# Mutating a nanobody against a PrtN family protein

The target was a pyocin activator PrtN family protein from Pseudomonadota.

Target sequence: MSISLREAFLDAILDGTLGKGLLVTRQEVIALFPGFSENYKKVFLSNSEMSTATHSPTYKKFTQRVSDGIYRVHPQVLVERLSEREQQLAG

Starting nanobody, numbered sequentially along the chain: EVQLVESGGGLVQPGRSLTLSCAASGFAVSDYLMGWYRQAPGKQRELVAAIDNVGPMYADSVKGRFTISRDNAKNSIYLQMNSLRPEDTALYYCAALSMGRRKLYWGQGTQVTVSS

Folding the sequences together gives this model.
């Protein structure tokens, strides 16, 4: 089975091909991931949005809406993803 | 060569304050996602606070008590820890994430112990 949109999204941020620092846009997600349905890409950032009552992410909830179509990715999930990739490379 | 050197840890009583410092070399702190993480015995390492050019971000457990700051001229970040509690006891690590280079750098850590 191929990489999930979540994994592809986080990897693109880590590679520097998506976003500006932690800031990403809905349109960037739609434009960059052709292997996923348009409807899924359109809602990916908003469906991953954390509750305003917390600053702690979960696996599924790790963005904060900054403005319409613009989200900030929580740094903890980027650190966790990079650690997963480094463990895989070291193995 | 990238290096991160933490200092400022120690043994303090509950309710007291500490300031942690992290001096960076080999890169400019303004170019990286900088952060403080902590690890208590038997637990996973967790984010405490992070800072980039947009601003700070905090874990729920420390918001309102801890403040991260960055001094670009000294190439350093700081963590002001107020109203310390026994559950804040941990090894605190400075971290730098380079998103363009897919690299995460860690310091050696500084121990904070909050105990009567």
């Amino acid at each position: 089975m191929s990489i999930s949109l979540r994994e592809a999204f986080l990897d693109a941020i880590l590679d520097g091909t998506l976003g500006k620092g932690l800031l990403v846009t809905r349109q960037e997600v739609i434009a960059l991931f052709p292997g996923f349905s348009e409807n899924y890409k359109k809602v990916f950032l908003s469906n991953s949005e954390m509750s305003t009552a917390t600053h702690s992410p979960t696996y599924k909830k790790f963005t904060q809406r900054v403005s319409d179509g613009i989200y900030r990715v929580h740094p903890q999930v980027l650190v966790e993803r990079l650690s997963e990739r480094e463990q895989q490379l070291a193995g | 060569e990238v290096q991160l050197v933490e200092s400022g840890g120690g043994l303090v009583q509950p309710g007291r304050s500490l300031t942690l410092s992290c001096a960076a070399s080999g890169f400019a702190v303004s170019d990286y996602l900088m952060g403080w993480y902590r690890q208590a015995p038997g637990k996973q390492r967790e984010l405490v606070a992070a800072i980039d050019n947009v601003g700070p971000m905090y874990a729920d457990s420390v918001k309102g008590r801890f403040t991260i700051s960055r001094d670009n001229a000294k190439n350093s970040i700081y963590l002001q820890m107020n109203s310390l509690r026994p559950e804040d006891t941990a090894l605190y690590y400075c971290a730098a994430l380079s998103m363009g280079r897919r690299k995460l750098y860690w310091g050696q850590g500084t121990q904070v112990t909050v105990s009567s």

All structures and binding effects described here were computed predictions, not measurements.

## CDR1, CDR2 and the CDR3 tip

The first variant combined L33V in CDR1 with M57F in CDR2. Binder L33 had rested against target L22 and P75, and M57 against target R72, H74 and P75. The pair ranked far better and became the working design. V33 kept the same partners, while F57 also reached target L22. An aromatic ring probably filled this patch better than a flexible methionine, though either mutation could have contributed.

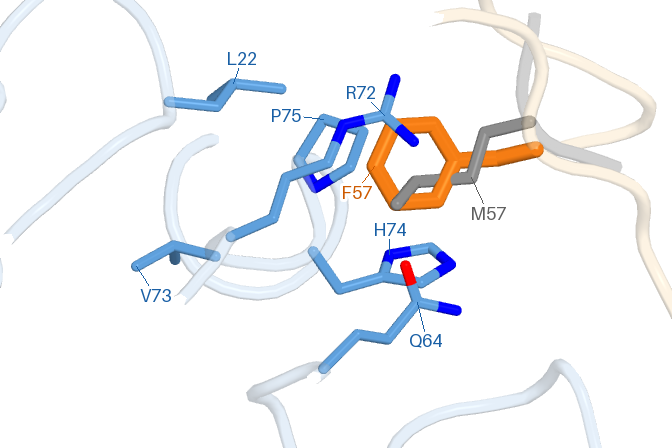
M57F near target L22, R72, H74 and P75, with the old side chain gray, the new one orange and target residues blue. Each close-up shows one of several predicted models, with close polar atoms joined by dashes; the description keeps to bonds found in a majority of the models.

Next, F57L replaced that ring, while R102V removed a CDR3 arginine that touched target L14, formed a salt bridge with D15 and lay near the like-charged R85. Predicted binding was greatly reduced. L57 retained only target R72, and V102 only L14, with some contacts shifting elsewhere. Both shorter side chains seemed to leave target surface uncovered, but their costs could not be separated.

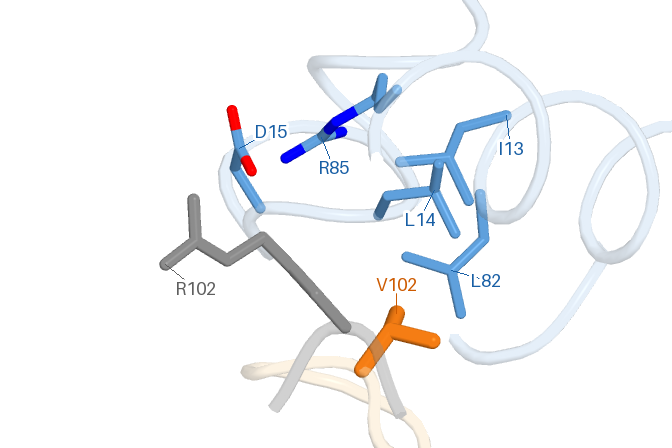
R102V beside target L14, D15 and R85.

G55F and R102W added bulk at the same arginine and at a CDR2 glycine whose backbone hydrogen-bonded to target R72. This variant ranked worse. F55 kept the backbone bond and leaned on R72, while W102 spread over target D11, L14, D15, L82 and R85 and hydrogen-bonded to D15. These contacts did not explain the loss, a reminder that touching more surface need not mean fitting better.

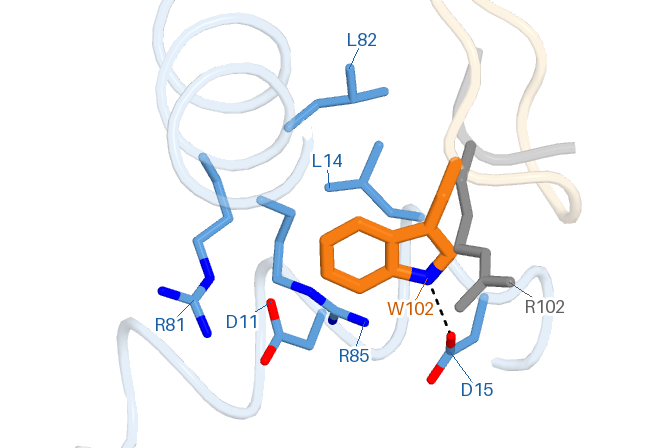
R102W among target D11, L14, D15, L82 and R85.

D52L, made alone, replaced a CDR2 aspartate that lay against target L22 and formed a salt bridge with R72. It was expected to hurt binding badly. The new leucine could not be placed with confidence. Leucine resembles aspartate in shape but has no charge, so the likely cause was leaving target R72 without its acidic partner.

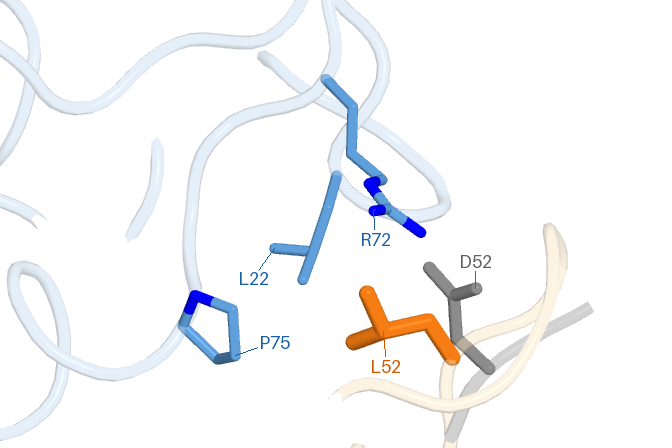
D52L with target L22, R72 and P75.

A59V changed a CDR2 residue with no consistent target contact, and R102E reversed the charge facing target D15 and R85. Predicted binding was essentially unchanged. V59 only grazed target H55, S56 and Q76. E102 formed a salt bridge with R85 but sat near the acidic D15. With opposite charges side by side on the target, the reversal may simply have exchanged which neighbor attracted and which repelled.

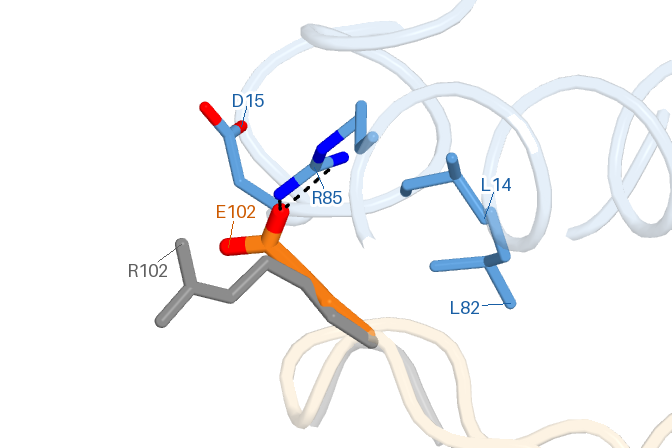
R102E near target L14, D15 and R85.

A50M enlarged a CDR2 alanine that scarcely reached target P75, while R102S shortened the arginine beside target L14, D15 and R85. The variant ranked better, and both mutations entered the working design. M50 packed against P75. S102 hydrogen-bonded to D15 and to the backbone of L14, including through its own backbone. Fuller packing, a close polar fit free of charge repulsion, or both could have explained the gain.

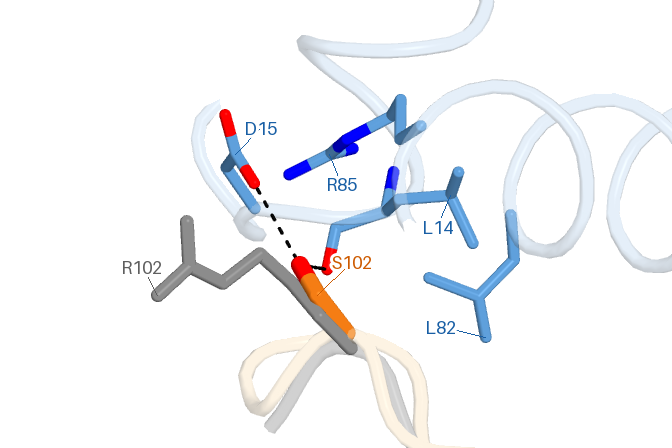
R102S alongside target L14, D15 and R85.

## The loops facing target L14, L22 and R72

F57M removed the ring lying on target L22, R72, H74 and P75, and M99L altered a CDR3 residue touching target I13, G21 and L22. The pair ranked about level with the working design and was not kept. L99 preserved the methionine's contacts, but binder positions 57 and 52 both lost target L22. Either both mutations were neutral or their effects cancelled.

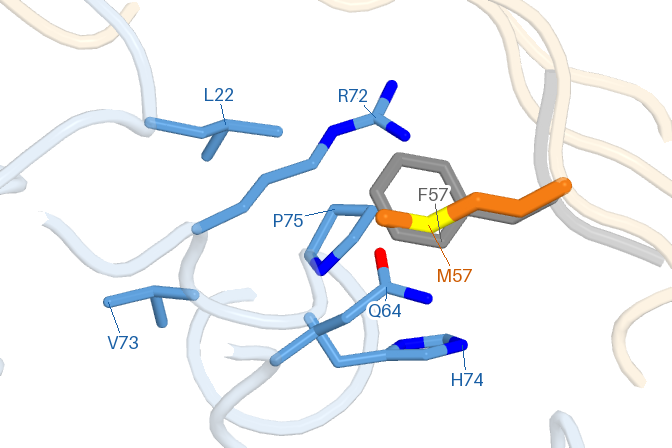
F57M with target L22, R72, H74 and P75.

G55Q came with K103Y. The glycine had bonded to target R72 through its backbone, while the CDR3 lysine merely brushed target L82. Predicted binding was reduced. Both new residues kept those interactions, although binder D60 stopped packing against target H55. The local contacts offered little explanation. Position 55 may favor glycine for its backbone freedom, but that effect was not isolated.

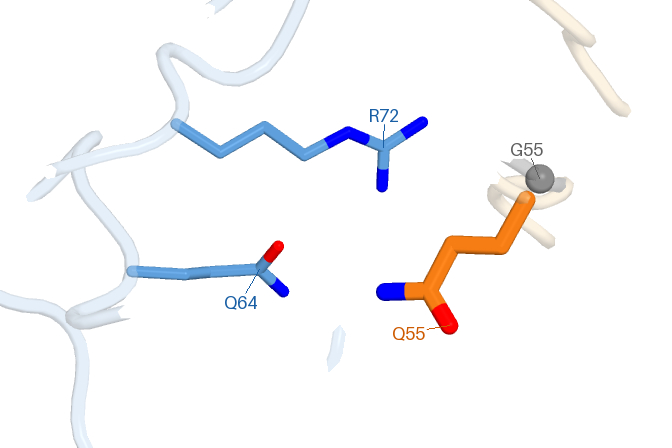
G55Q near target Q64 and R72.

R101Y exchanged a CDR3 arginine that only skimmed target L14. It was expected neither to help nor to hurt, so the working design kept R101. The tyrosine made equally faint contact, suggesting that this side chain contributed little to the interface.

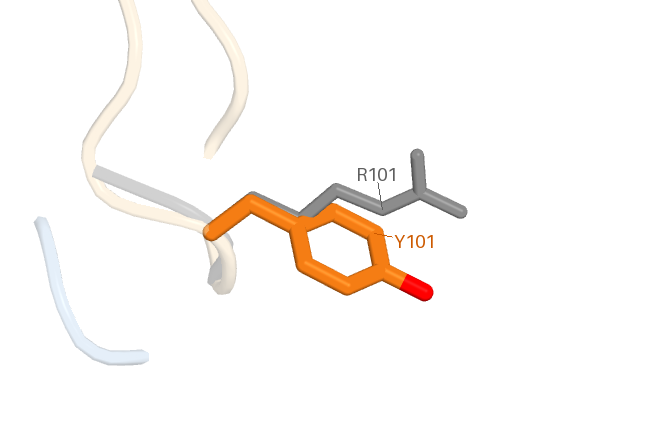
R101Y, with no target residue close enough to be drawn.

F57E put an acid in place of the ring on target L22, R72, H74 and P75, and L104H replaced a CDR3 leucine resting on target V79. The variant ranked far worse. Neither new residue had a reliable modelled position. Although glutamate could in principle pair with R72, making both hydrophobic sites polar probably sacrificed too much packing.

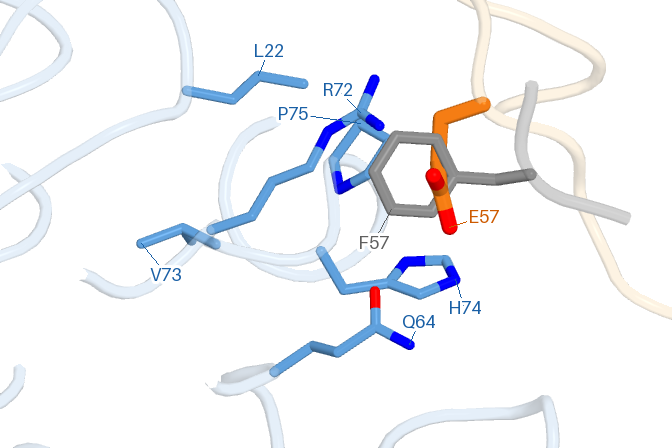
F57E beside target L22, R72, H74 and P75.

G55E and P56W changed neighbors in CDR2: the glycine hydrogen-bonded to target R72 and a proline that lightly touched it. Predicted binding fell sharply. E55 lost the backbone bond, and W56 found no stable partner. Binder D52 also lost its salt bridge, and both it and V33 came away from target L22. Glycine and proline strongly influence backbone shape, so replacing them together plausibly distorted the loop.

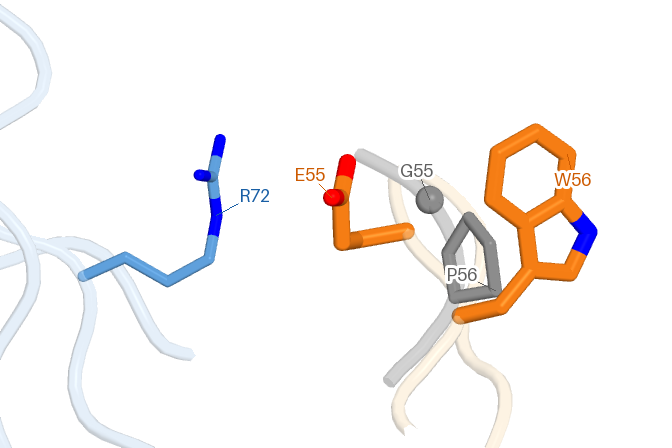
G55E and P56W next to target R72.

F57M was then paired with G100L, changing the ring on the target's L22 and P75 patch along with a CDR3 glycine bonded backbone to backbone with target L14. This ranked far worse. M57 lost L22, L100 made no lasting contact, and binder S102 lost both its backbone-to-backbone bond with L14 and its bond with D15. A bulky residue at 100 probably prevented the loop from settling close to the target.

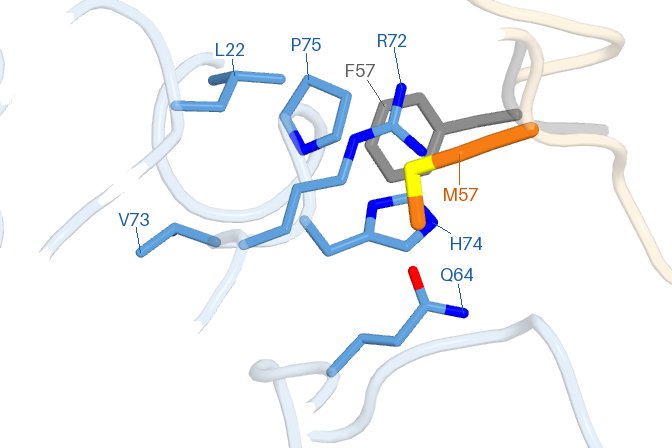
F57M amid target L22, R72, H74 and P75.

F57M was also made alone, at the ring touching target L22, R72, H74 and P75. Predicted binding was reduced. Methionine again kept all those partners except L22, supporting the idea that phenylalanine was useful because it spanned the whole patch. The drop was smaller than in the preceding variant, implying that G100L had carried its own cost.

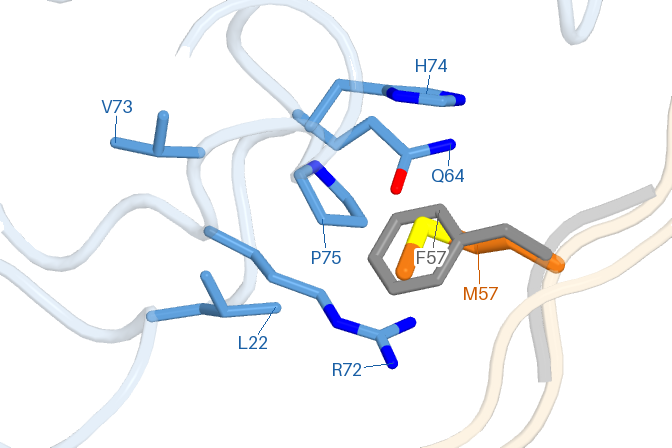
F57M shown against target L22, R72, H74 and P75.

## CDR3 along target I13, L14 and D15

S102V replaced the serine that hydrogen-bonded to target D15 and the L14 backbone. The mutation was expected to hurt. Valine packed against target L14 and L82 but made none of those hydrogen bonds. Its extra hydrophobic contact apparently could not compensate for losing the hydroxyl and the close backbone pairing.

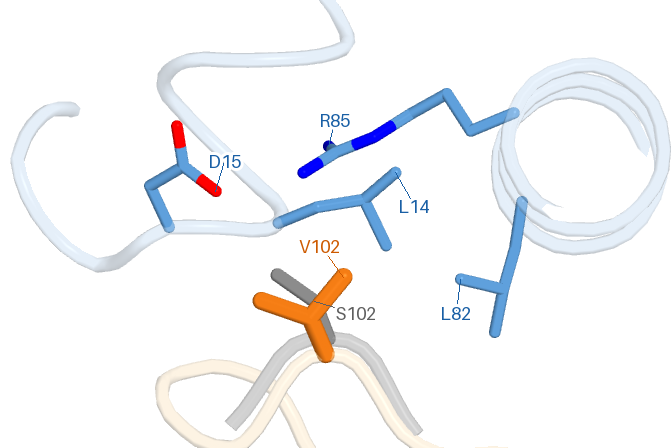
S102V near target L14, D15 and L82.

M99L, now on its own, changed the methionine lying against target I13, G21 and L22. Predicted binding improved, and L99 joined the working design. Its partners were identical, so contacts alone did not explain the gain; the less flexible leucine may have fitted the same surface more snugly. The earlier neutral pairing of F57M with M99L now looked like a loss and a gain cancelling.

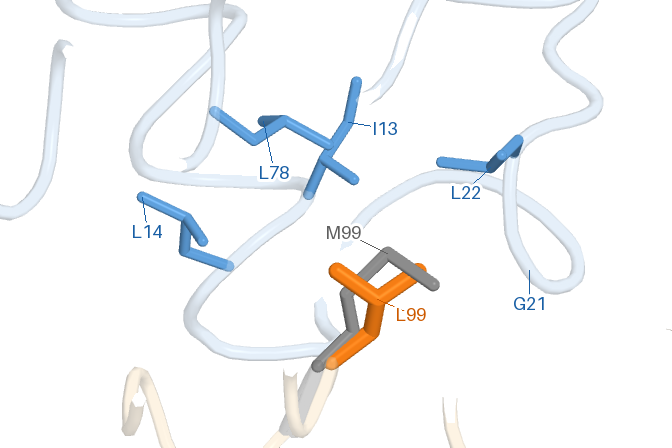
M99L among target I13, G21 and L22.

## The patches around target R72 and D15

V54N made a polar substitution at a CDR2 valine that packed against target L23 and R72. Predicted binding stayed about the same, and the valine was retained. N54 only grazed those residues. Elsewhere, binder L99 gained contact with target L14, and binder K63 lost its hydrogen bond to target H55. Close packing at binder position 54 therefore seemed dispensable.

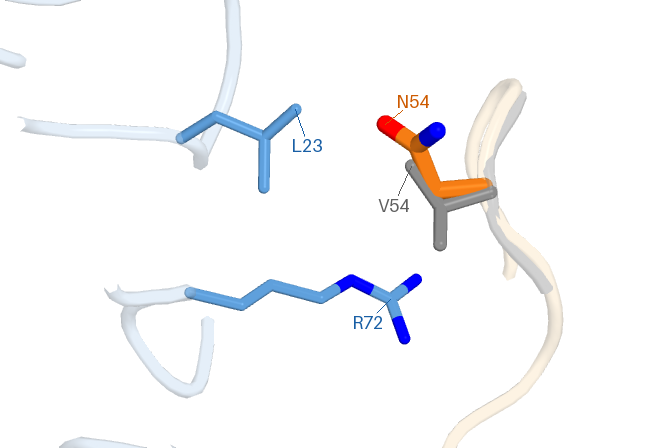
V54N beside target L23 and R72.

V54T changed that valine again, while S102K replaced the serine bonded to target L14 and D15. The variant ranked worse. The threonine kept the packing and hydrogen-bonded to target R72, as did the backbone of binder P56. K102 traded the serine's hydrogen bonds for a salt bridge with D15, close to the positive R85, and binder L99 lost target L22. The lysine seemed the likelier cause, though it was not tested alone.

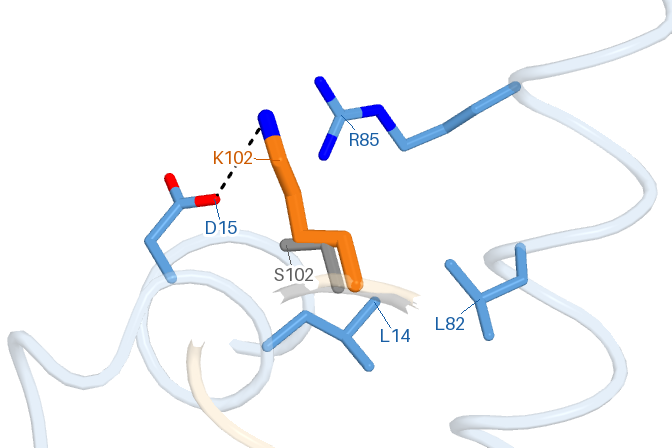
S102K with target L14, D15 and R85.

F57M and S102R restored starting residues in place of the ring reaching target L22 and the serine bonded to target L14 and D15. Predicted binding was reduced. M57, D52 and L99 all lost target L22, while R102 regained its salt bridge with D15 and its proximity to R85. Because F57M alone had also ranked worse, the arginine's share remained uncertain.

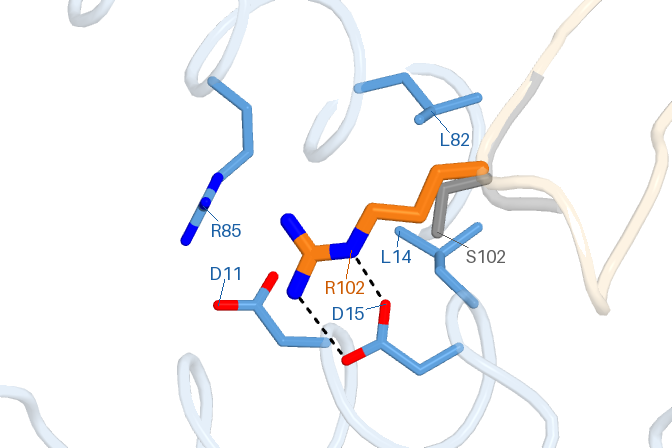
S102R near target L14, D15 and R85.

## The whole interface

The best design carried L33V, A50M, M57F, M99L and R102S. It ranked far better than the starting nanobody, and its interface was predicted with confidence.

Final sequence: EVQLVESGGGLVQPGRSLTLSCAASGFAVSDYVMGWYRQAPGKQRELVAMIDNVGPFYADSVKGRFTISRDNAKNSIYLQMNSLRPEDTALYYCAALSLGRSKLYWGQGTQVTVSS

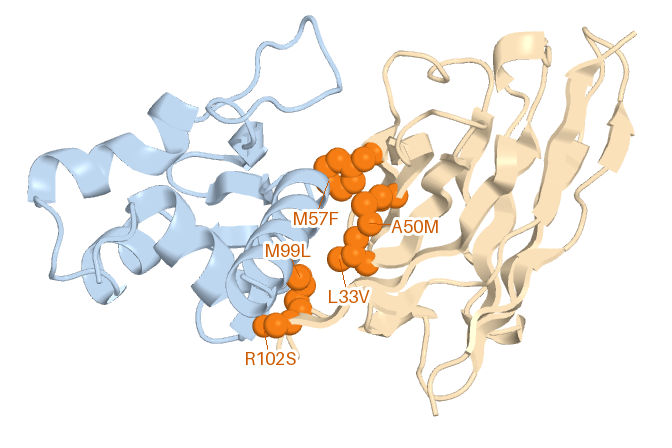
The final complex, with the target pale blue, the binder pale orange and side chains that differ from the start as orange spheres.

Around target L22, R72 and P75, the predictions favored a phenylalanine at binder position 57 to span the patch and an aspartate at 52 to pair with R72. Hydrophobic V33 and M50 completed this surface, although neither was tested alone. Framework residues extended the interface without being varied: binder Y37 and L47 met target Q76, while D60 and K63 engaged the target loop around H55.

In CDR3, the predictions favored leucine at 99, glycine at 100 and a small hydrogen-bonding serine at 102, with the last two pairing with the backbone of target L14. Binder L97 and L104 covered target L78 and V79. Binder positions 54 and 101 each tolerated a substitution without benefit.

The predictions argued against removing the charge at 52, giving up the ring at 57 or putting valine at 102. From paired mutations, they also discouraged replacing the loop glycines at 55 and 100. Overall, they favored well-fitted hydrophobic side chains and preserved backbone hydrogen bonds over added bulk or charge.